# Side-chain swaps in a minibinder against a Microcystis HEAT repeat protein

The target was a HEAT repeat domain-containing protein from Microcystis, possibly a single domain of it: MPYLASCLSDTNPDIRIITAESIGKIGSEKAISYLIQSLQDTEVKVRVTATIALGEIGLEDVIPYLVNVCSDEDDSVRFSAVDALGKIGSRYAVN

The starting design was a minibinder of 72 residues: SNNYTEEERRELIAEAKYFLKVLKRMMRNTERDLREARRNGASEEEIRRLEDSLERFREQYRMAKRDLRELQ

A model of the two together, with the target as the first chain:
């Protein structure tokens, strides 16, 4: 995972976006700490993508961070956080 | 070249293969977007942004391909 993690810090936001998306699709739990840092990215699209990726990975340890994202200044980021929390909540509620 | 367990190596190979496909798609999309921007007379700043992104995707593609080769 070190290569993908380093791409989350790329100076180009397009790289950061596709990297966060890829981590979510791969389901890499090892990259969660890096995705949490991406929740504070200056680019809205990076924050949205990182939020979605955390919801796809689905670990309850990220819930407090996603709750914080619900107060993001951007509507799309807030919506994505609510959706991600719903996905994680339904996973653990069924178990 | 690095000392990985068999399972770790398989995971890294799968990750690299997935990311190479993503990068290749992004290169094609950016090349298309750049052609369209030039045709439509987009600003110099937007064209430079697209050119920079394309170069970054190409660089990352080469690096991921090298890493995959070393894992196999």
């Amino acid at each position: 995972m070190p290569y993908l993690a380093s791409c989350l810090s790329d100076t180009n936001p397009d790289i950061r976006i596709i990297t966060a998306e890829s981590i979510g699709k791969i389901g890499s739990e090892k990259a969660i700490s890096y995705l949490i840092q991406s929740l504070q990215d200056t680019e809205v699209k990076v924050r949205v993508t990182a939020t979605i990726a955390l919801g796809e990975i689905g670990l309850e340890d990220v819930i407090p961070y996603l709750v914080n994202v619900c107060s993001d200044e951007d509507d799309s980021v807030r919506f994505s956080a609510v959706d991600a929390l719903g996905k994680i909540g339904s996973r653990y509620a069924v178990n | 070249s690095n000392n990985y367990t068999e399972e770790e190596r398989r995971e890294l190979i799968a990750e690299a293969k997935y990311f190479l496909k993503v990068l290749k798609r992004m290169m094609r999309n950016t090349e298309r977007d750049l052609r369209e921007a030039r045709r439509n007379g987009a600003s110099e700043e937007e064209i430079r942004r697209l050119e920079d992104s394309l170069e970054r995707f190409r660089e990352q593609y080469r690096m991921a391909k090298r890493d995959l080769r070393e894992l196999q």

## The site

The site combined hydrophobic side chains on the target's helices, including Y3, L4, I15, I18 and I26, with charged ones such as D10, D14, E21 and K30. On the binder's first helix, F19 nestled among target Y3, L4, C7, I18, T19 and S22, while Y18 lay against target S22, K25 and I26. Binder V22, L23 and M26 gathered around target I18. On the second helix, F57 covered target D14, I15 and I18, and R56 formed a salt bridge with target D10.

All structures and binding outcomes here were computed, so they are plausible estimates and not measurements. Each mutant was made from, and compared with, the working design, meaning the best one up to that point.

## Y18F + F19Y + V22I

The mutant Y18F + F19Y + V22I was a far poorer predicted binder than the start. The swaps removed a hydroxyl from the ring beside target K25, added one to the ring beside target L4, and enlarged a side chain facing target I18. No reliable placement on the target emerged, and the loss could not be assigned to any one swap.

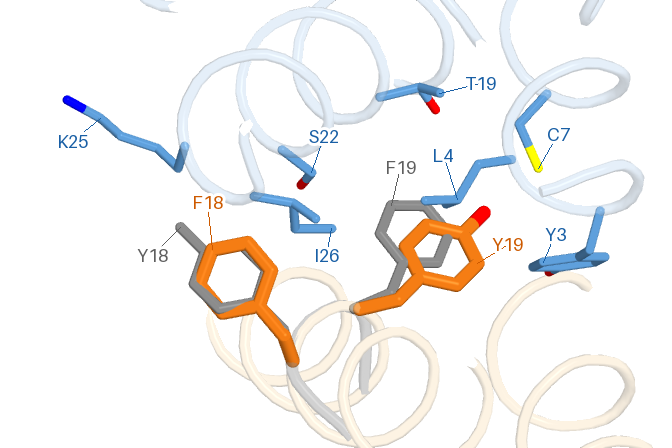
Y18F and F19Y are laid onto the earlier pose near target Y3, L4, K25 and I26, with old side chains in gray, new ones in orange and target residues in blue. Each close-up shows one of several predicted models, with close polar atoms joined by dashes; some don't hold up in repeat predictions, and the text doesn't count them.

## V22L

On its own, V22L gave a much poorer predicted binder. Valine had rested on target I18, but with leucine the binder's position became uncertain. Leucine is also hydrophobic, though it is longer and branches farther from the backbone. Even a chemically conservative swap could therefore upset the modelled complex.

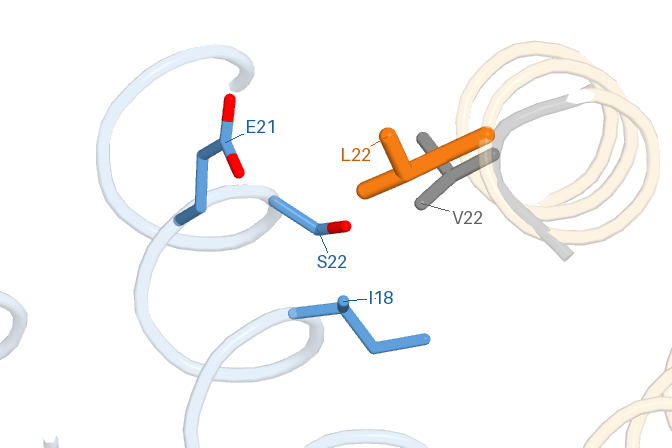
V22L is shown beside target I18, E21 and S22.

## Y18Q

Y18Q made the design a poorer predicted binder. Glutamine still reached target S22, K25 and I26, and binder R25 gained a salt bridge with target E21. However, binder F19 lost touch with target S22, and binder Q60 stopped hydrogen bonding to target Y3. A flexible amide probably covered this patch less well than a broad aromatic ring.

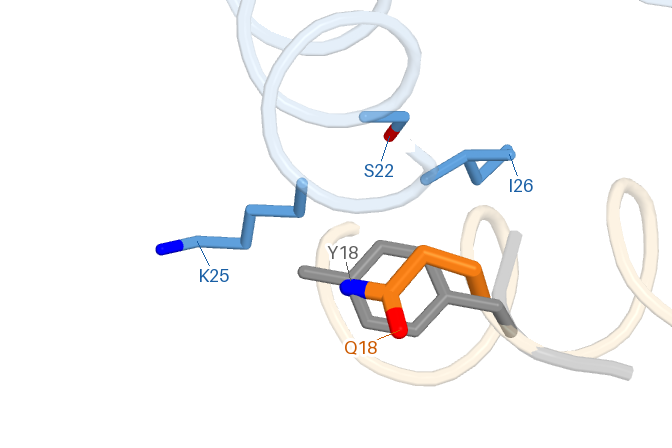
Y18Q appears with target S22, K25 and I26.

## D67E

The D67E mutant was a better predicted binder and became the working design. Aspartate, on the second helix, had only grazed target Y3, whereas glutamate lay against it. The extra methylene plausibly supplied the reach without changing the charge. The gain came despite some lost contacts, including the hydrogen bond from binder Q60 to target D10.

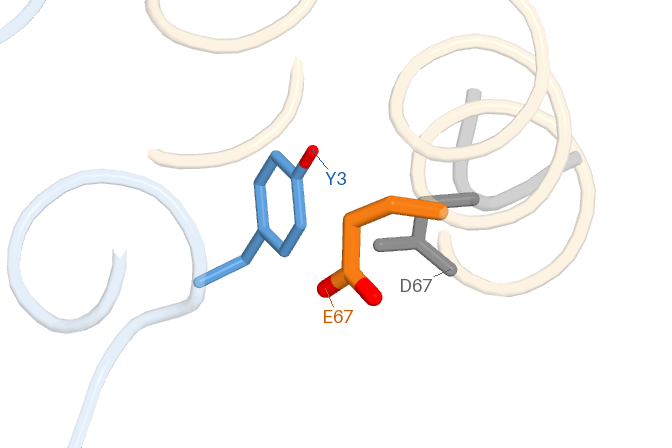
D67E is drawn next to target Y3.

## E15R

Reversing a charge with E15R produced a far poorer predicted binder. Arginine kept glutamate's contact with target I26 and its hydrogen bond to target S28, and also reached target L4. Elsewhere on the first helix some contacts formed, but E11 lost its salt bridge with target K30, Y18 left target I26, and L23 left target I18. Those losses, or the added positive charge near target lysines, may have outweighed the gains.

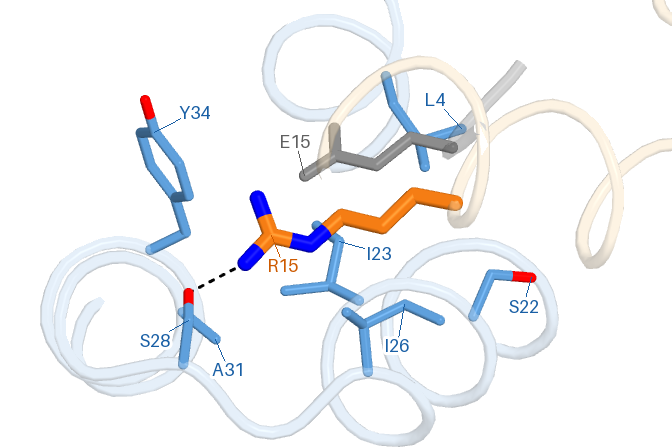
E15R is shown among target L4, I23, I26 and S28.

## F19Y

With F19Y alone, the design was a much poorer predicted binder. Phenylalanine had sat among target Y3, L4, C7 and I18, and the tyrosine mutant could not be placed with confidence. The only chemical difference was a hydroxyl. It probably lacked either room or a hydrogen-bond partner in these largely nonpolar surroundings.

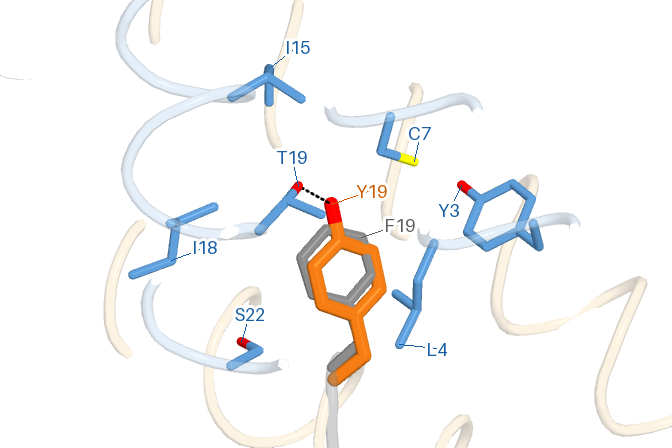
F19Y appears amid target Y3, L4, C7 and I18.

## V22L + S53D

Together, V22L + S53D yielded a better predicted binder, and both swaps were carried forward. In the working design, V22 had only brushed target I18 and S22, whereas leucine settled against target I18 and E21. On the second helix, S53 had scarcely met target D14. Aspartate there hydrogen bonded to target N12, although it also approached the like charge of D14. Binder E8 replaced E11 in the salt bridge with target K30.

V22L had fared badly in the starting design, so its effect apparently depended on context. Both S53D and the inherited D67E distinguished this mutant from that one, and either could have mattered.

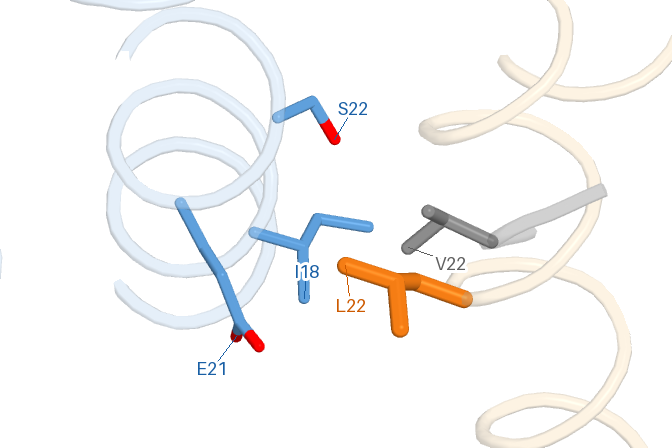
V22L is pictured with target I18, E21 and S22.

## Y18F + F57W + A64S

Y18F + F57W + A64S was a far poorer predicted binder. Beforehand, Y18 had touched target S22 and K25, F57 had covered target D14 and I15, and A64 had met target Y3. Afterward there was no dependable pose to inspect. The bulkier tryptophan may have crowded its patch, but the lost hydroxyl at binder position 18 or the new one at 64 could also have contributed.

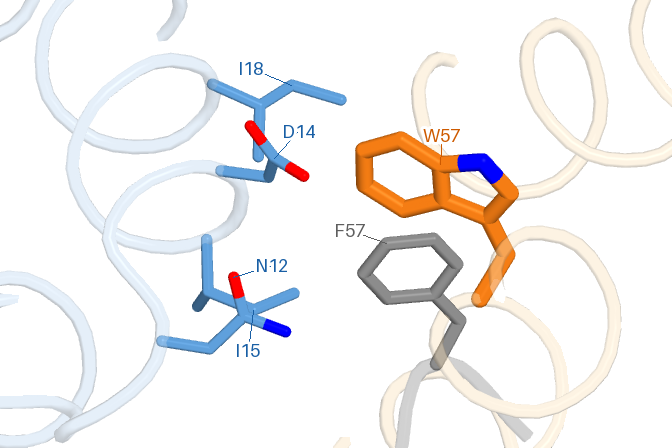
F57W is shown near target N12, D14, I15 and I18.

## E15Q + L23F

Combining E15Q + L23F gave a much poorer predicted binder. E15 had lain against target I23 and I26, and L23 against target I18. One swap removed a charge, and the other put a rigid ring into the cluster around target I18. Crowding was a possible cause, but the modelled complex was too uncertain to show it.

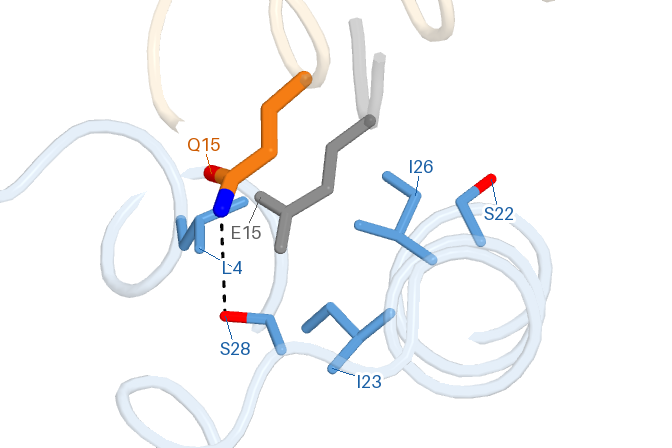
E15Q is drawn with target I23, I26 and S28.

## L22W + M63Y

The mutant L22W + M63Y came out as a far poorer predicted binder. Large aromatics replaced the leucine on target I18 and E21 and the pliable methionine on target Y3, and no convincing arrangement of the two proteins remained. Either ring may have been too bulky, but neither was tested alone.

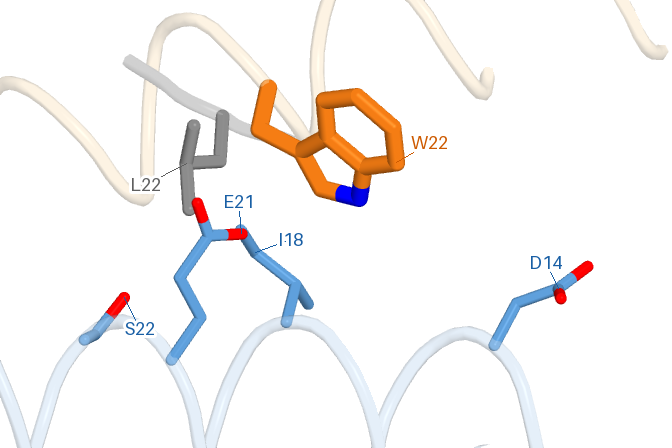
L22W appears beside target D14, I18, E21 and S22.

## E11D + F19Y + R56E

E11D + F19Y + R56E made a much poorer predicted binder. The shorter D11 no longer held target I26 and S28, and reversing the charge of R56 removed its salt bridge with target D10. The binder shifted, leaving Y19 against target Y3, L4 and C7 and without phenylalanine's contacts to target I18, T19 and S22. Each swap could have hurt, and F19Y had already done so alone.

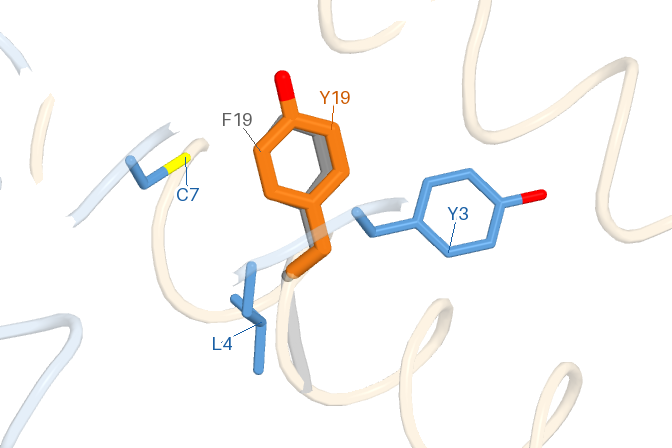
F19Y is shown near target Y3, L4 and C7, with the old binder laid onto the new pose.

## N40R

N40R left predicted binding about the same and was not kept. Neither asparagine nor arginine at this first-helix position made a lasting contact with the target, which probably explained the indifference.

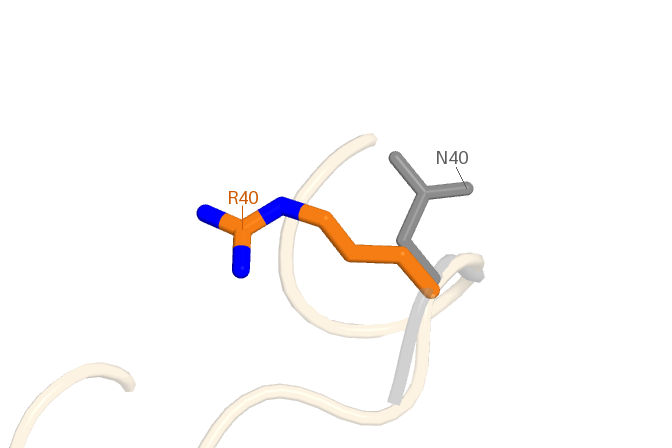
N40R is shown with no target residue close enough to draw.

## Q60K

The Q60K mutant was about as good a predicted binder as the working design, which stayed unchanged. Glutamine had hydrogen bonded to target Y3 and D10. Lysine instead formed a salt bridge with D10 and kept the contact with target I15, in what seemed an even trade.

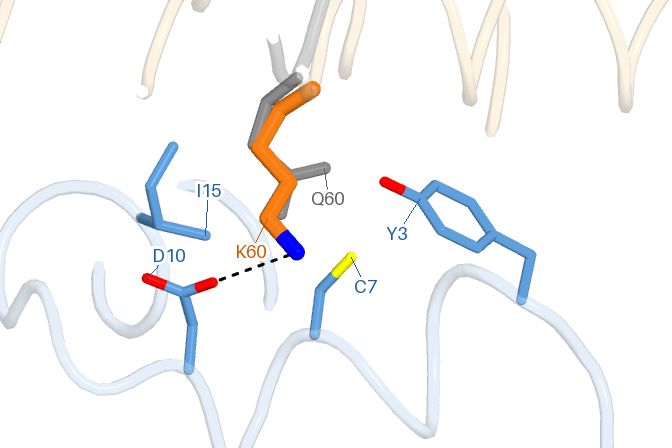
Q60K appears with target Y3, D10 and I15.

## L22E + D53E

With L22E + D53E, the design became a far poorer predicted binder. Binder E22 still touched target I18 but brought a negative charge close to target E21. Binder E53 lost aspartate's hydrogen bond to target N12 while staying near target D14. Repulsion at these acidic spots was a likely cause, though the share of each swap was unknown.

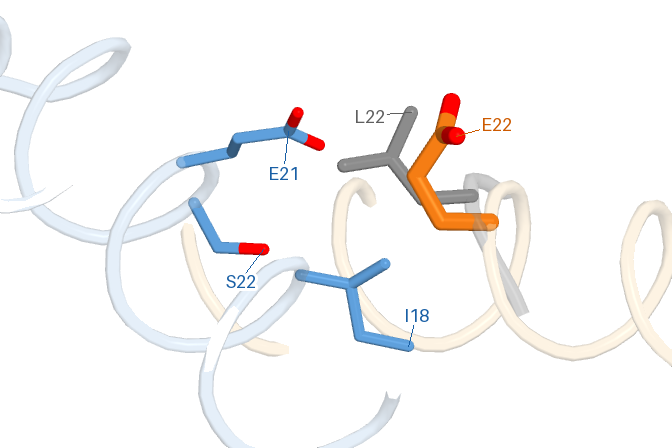
L22E is drawn beside target I18, E21 and S22.

## L22R

L22R gave a comparable predicted binder, so leucine stayed. Arginine preserved the contact with target I18 and turned the one with target E21 into a salt bridge. Its hydrocarbon stem presumably stood in for leucine. Exposed salt bridges often add little, because both partners must give up water and freedom of movement.

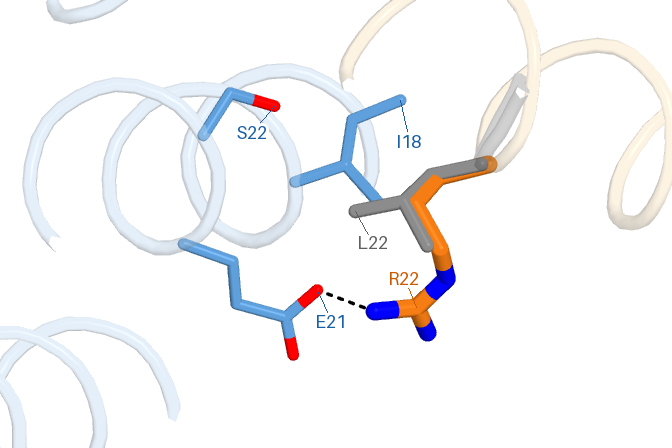
L22R is shown alongside target I18, E21 and S22.

## A16L + M27I + Q60T

The mutant A16L + M27I + Q60T was a better predicted binder, and all three swaps entered the working design. Alanine had hardly reached target L4, whereas leucine rested against it. Binder position 27 made no steady target contact before or after. T60 stayed on target I15 but gave up glutamine's hydrogen bonds to target Y3 and D10. Elsewhere, binder F19 added packing against target S22, and binder F57 against target N12. The new hydrophobic contact with target L4 offered a plausible explanation, but no mutant isolated it.

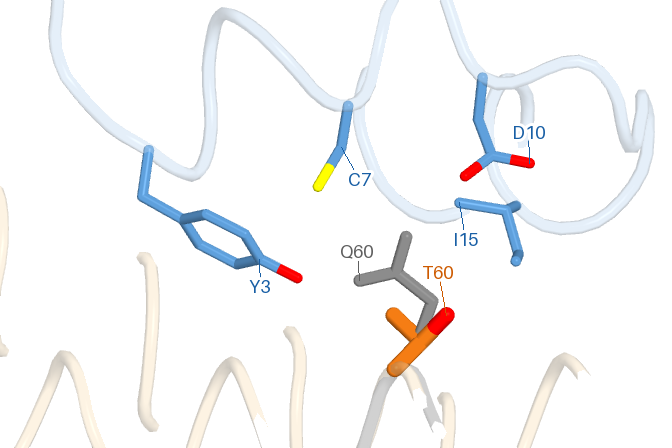
Q60T is pictured near target Y3, D10 and I15.

## M26F

After M26F, the design was neither a clearly better nor a clearly poorer predicted binder, and methionine was retained. Both side chains lay on target D14 and I18. The ring seemed to fit without net benefit, as binder L23 lost contact with target I18 and binder F57 with target N12.

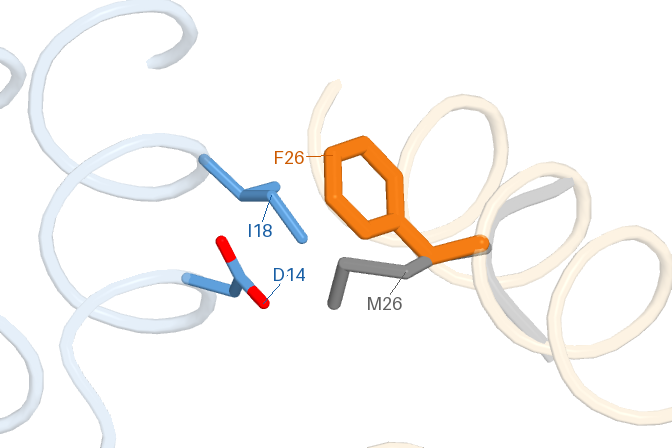
M26F appears next to target D14 and I18.

## The final design

The best design overall carried A16L + V22L + M27I + S53D + Q60T + D67E. It was a far better predicted binder than the start, and its interface was modelled with confidence.

Its sequence was: SNNYTEEERRELIAELKYFLKLLKRMIRNTERDLREARRNGASEEEIRRLEDDLERFRETYRMAKRELRELQ

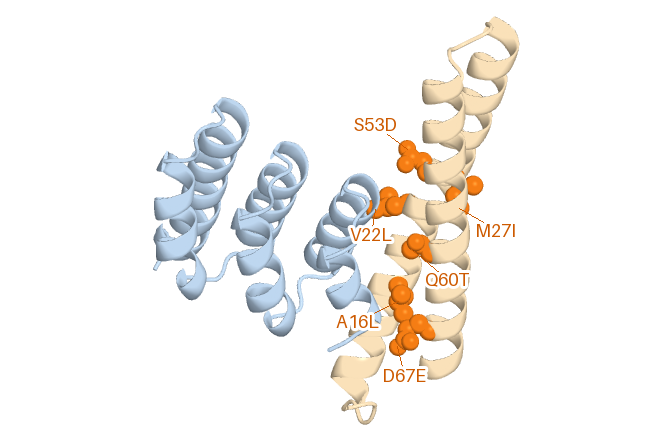
The whole final complex is shown with the target in pale blue, the binder in pale orange and the side chains that differ from the start as orange spheres.

## What this target wants from a binder

On the binder's first helix, the predictions favored a largely hydrophobic face: F19 on target L4, I18, T19 and S22, L16 on target L4, and L22, L23 and M26 around target I18. Tyrosine was preferred to glutamine at binder position 18, and glutamate to arginine at 15. Leucine at 22 was favored only alongside D53 and E67, where arginine served about equally well.

On the second helix, the favored design placed F57 over target N12, D14 and I15, a positive R56 against target D10, and D53 within hydrogen-bonding reach of target N12. Binder M63 and E67 met target Y3, with the longer glutamate preferred to aspartate at 67. Binder position 60 accepted several side chains, all touching target I15.

The predictions argued most directly against tyrosine at binder position 19 and arginine at 15. Tryptophan at 22 or 57, phenylalanine at 23, and glutamate at 22, 53 or 56 also looked risky, though each was tried only with other swaps. Overall, the predictions favored modest extensions toward nearby target side chains, and an added salt bridge was no guarantee of a gain.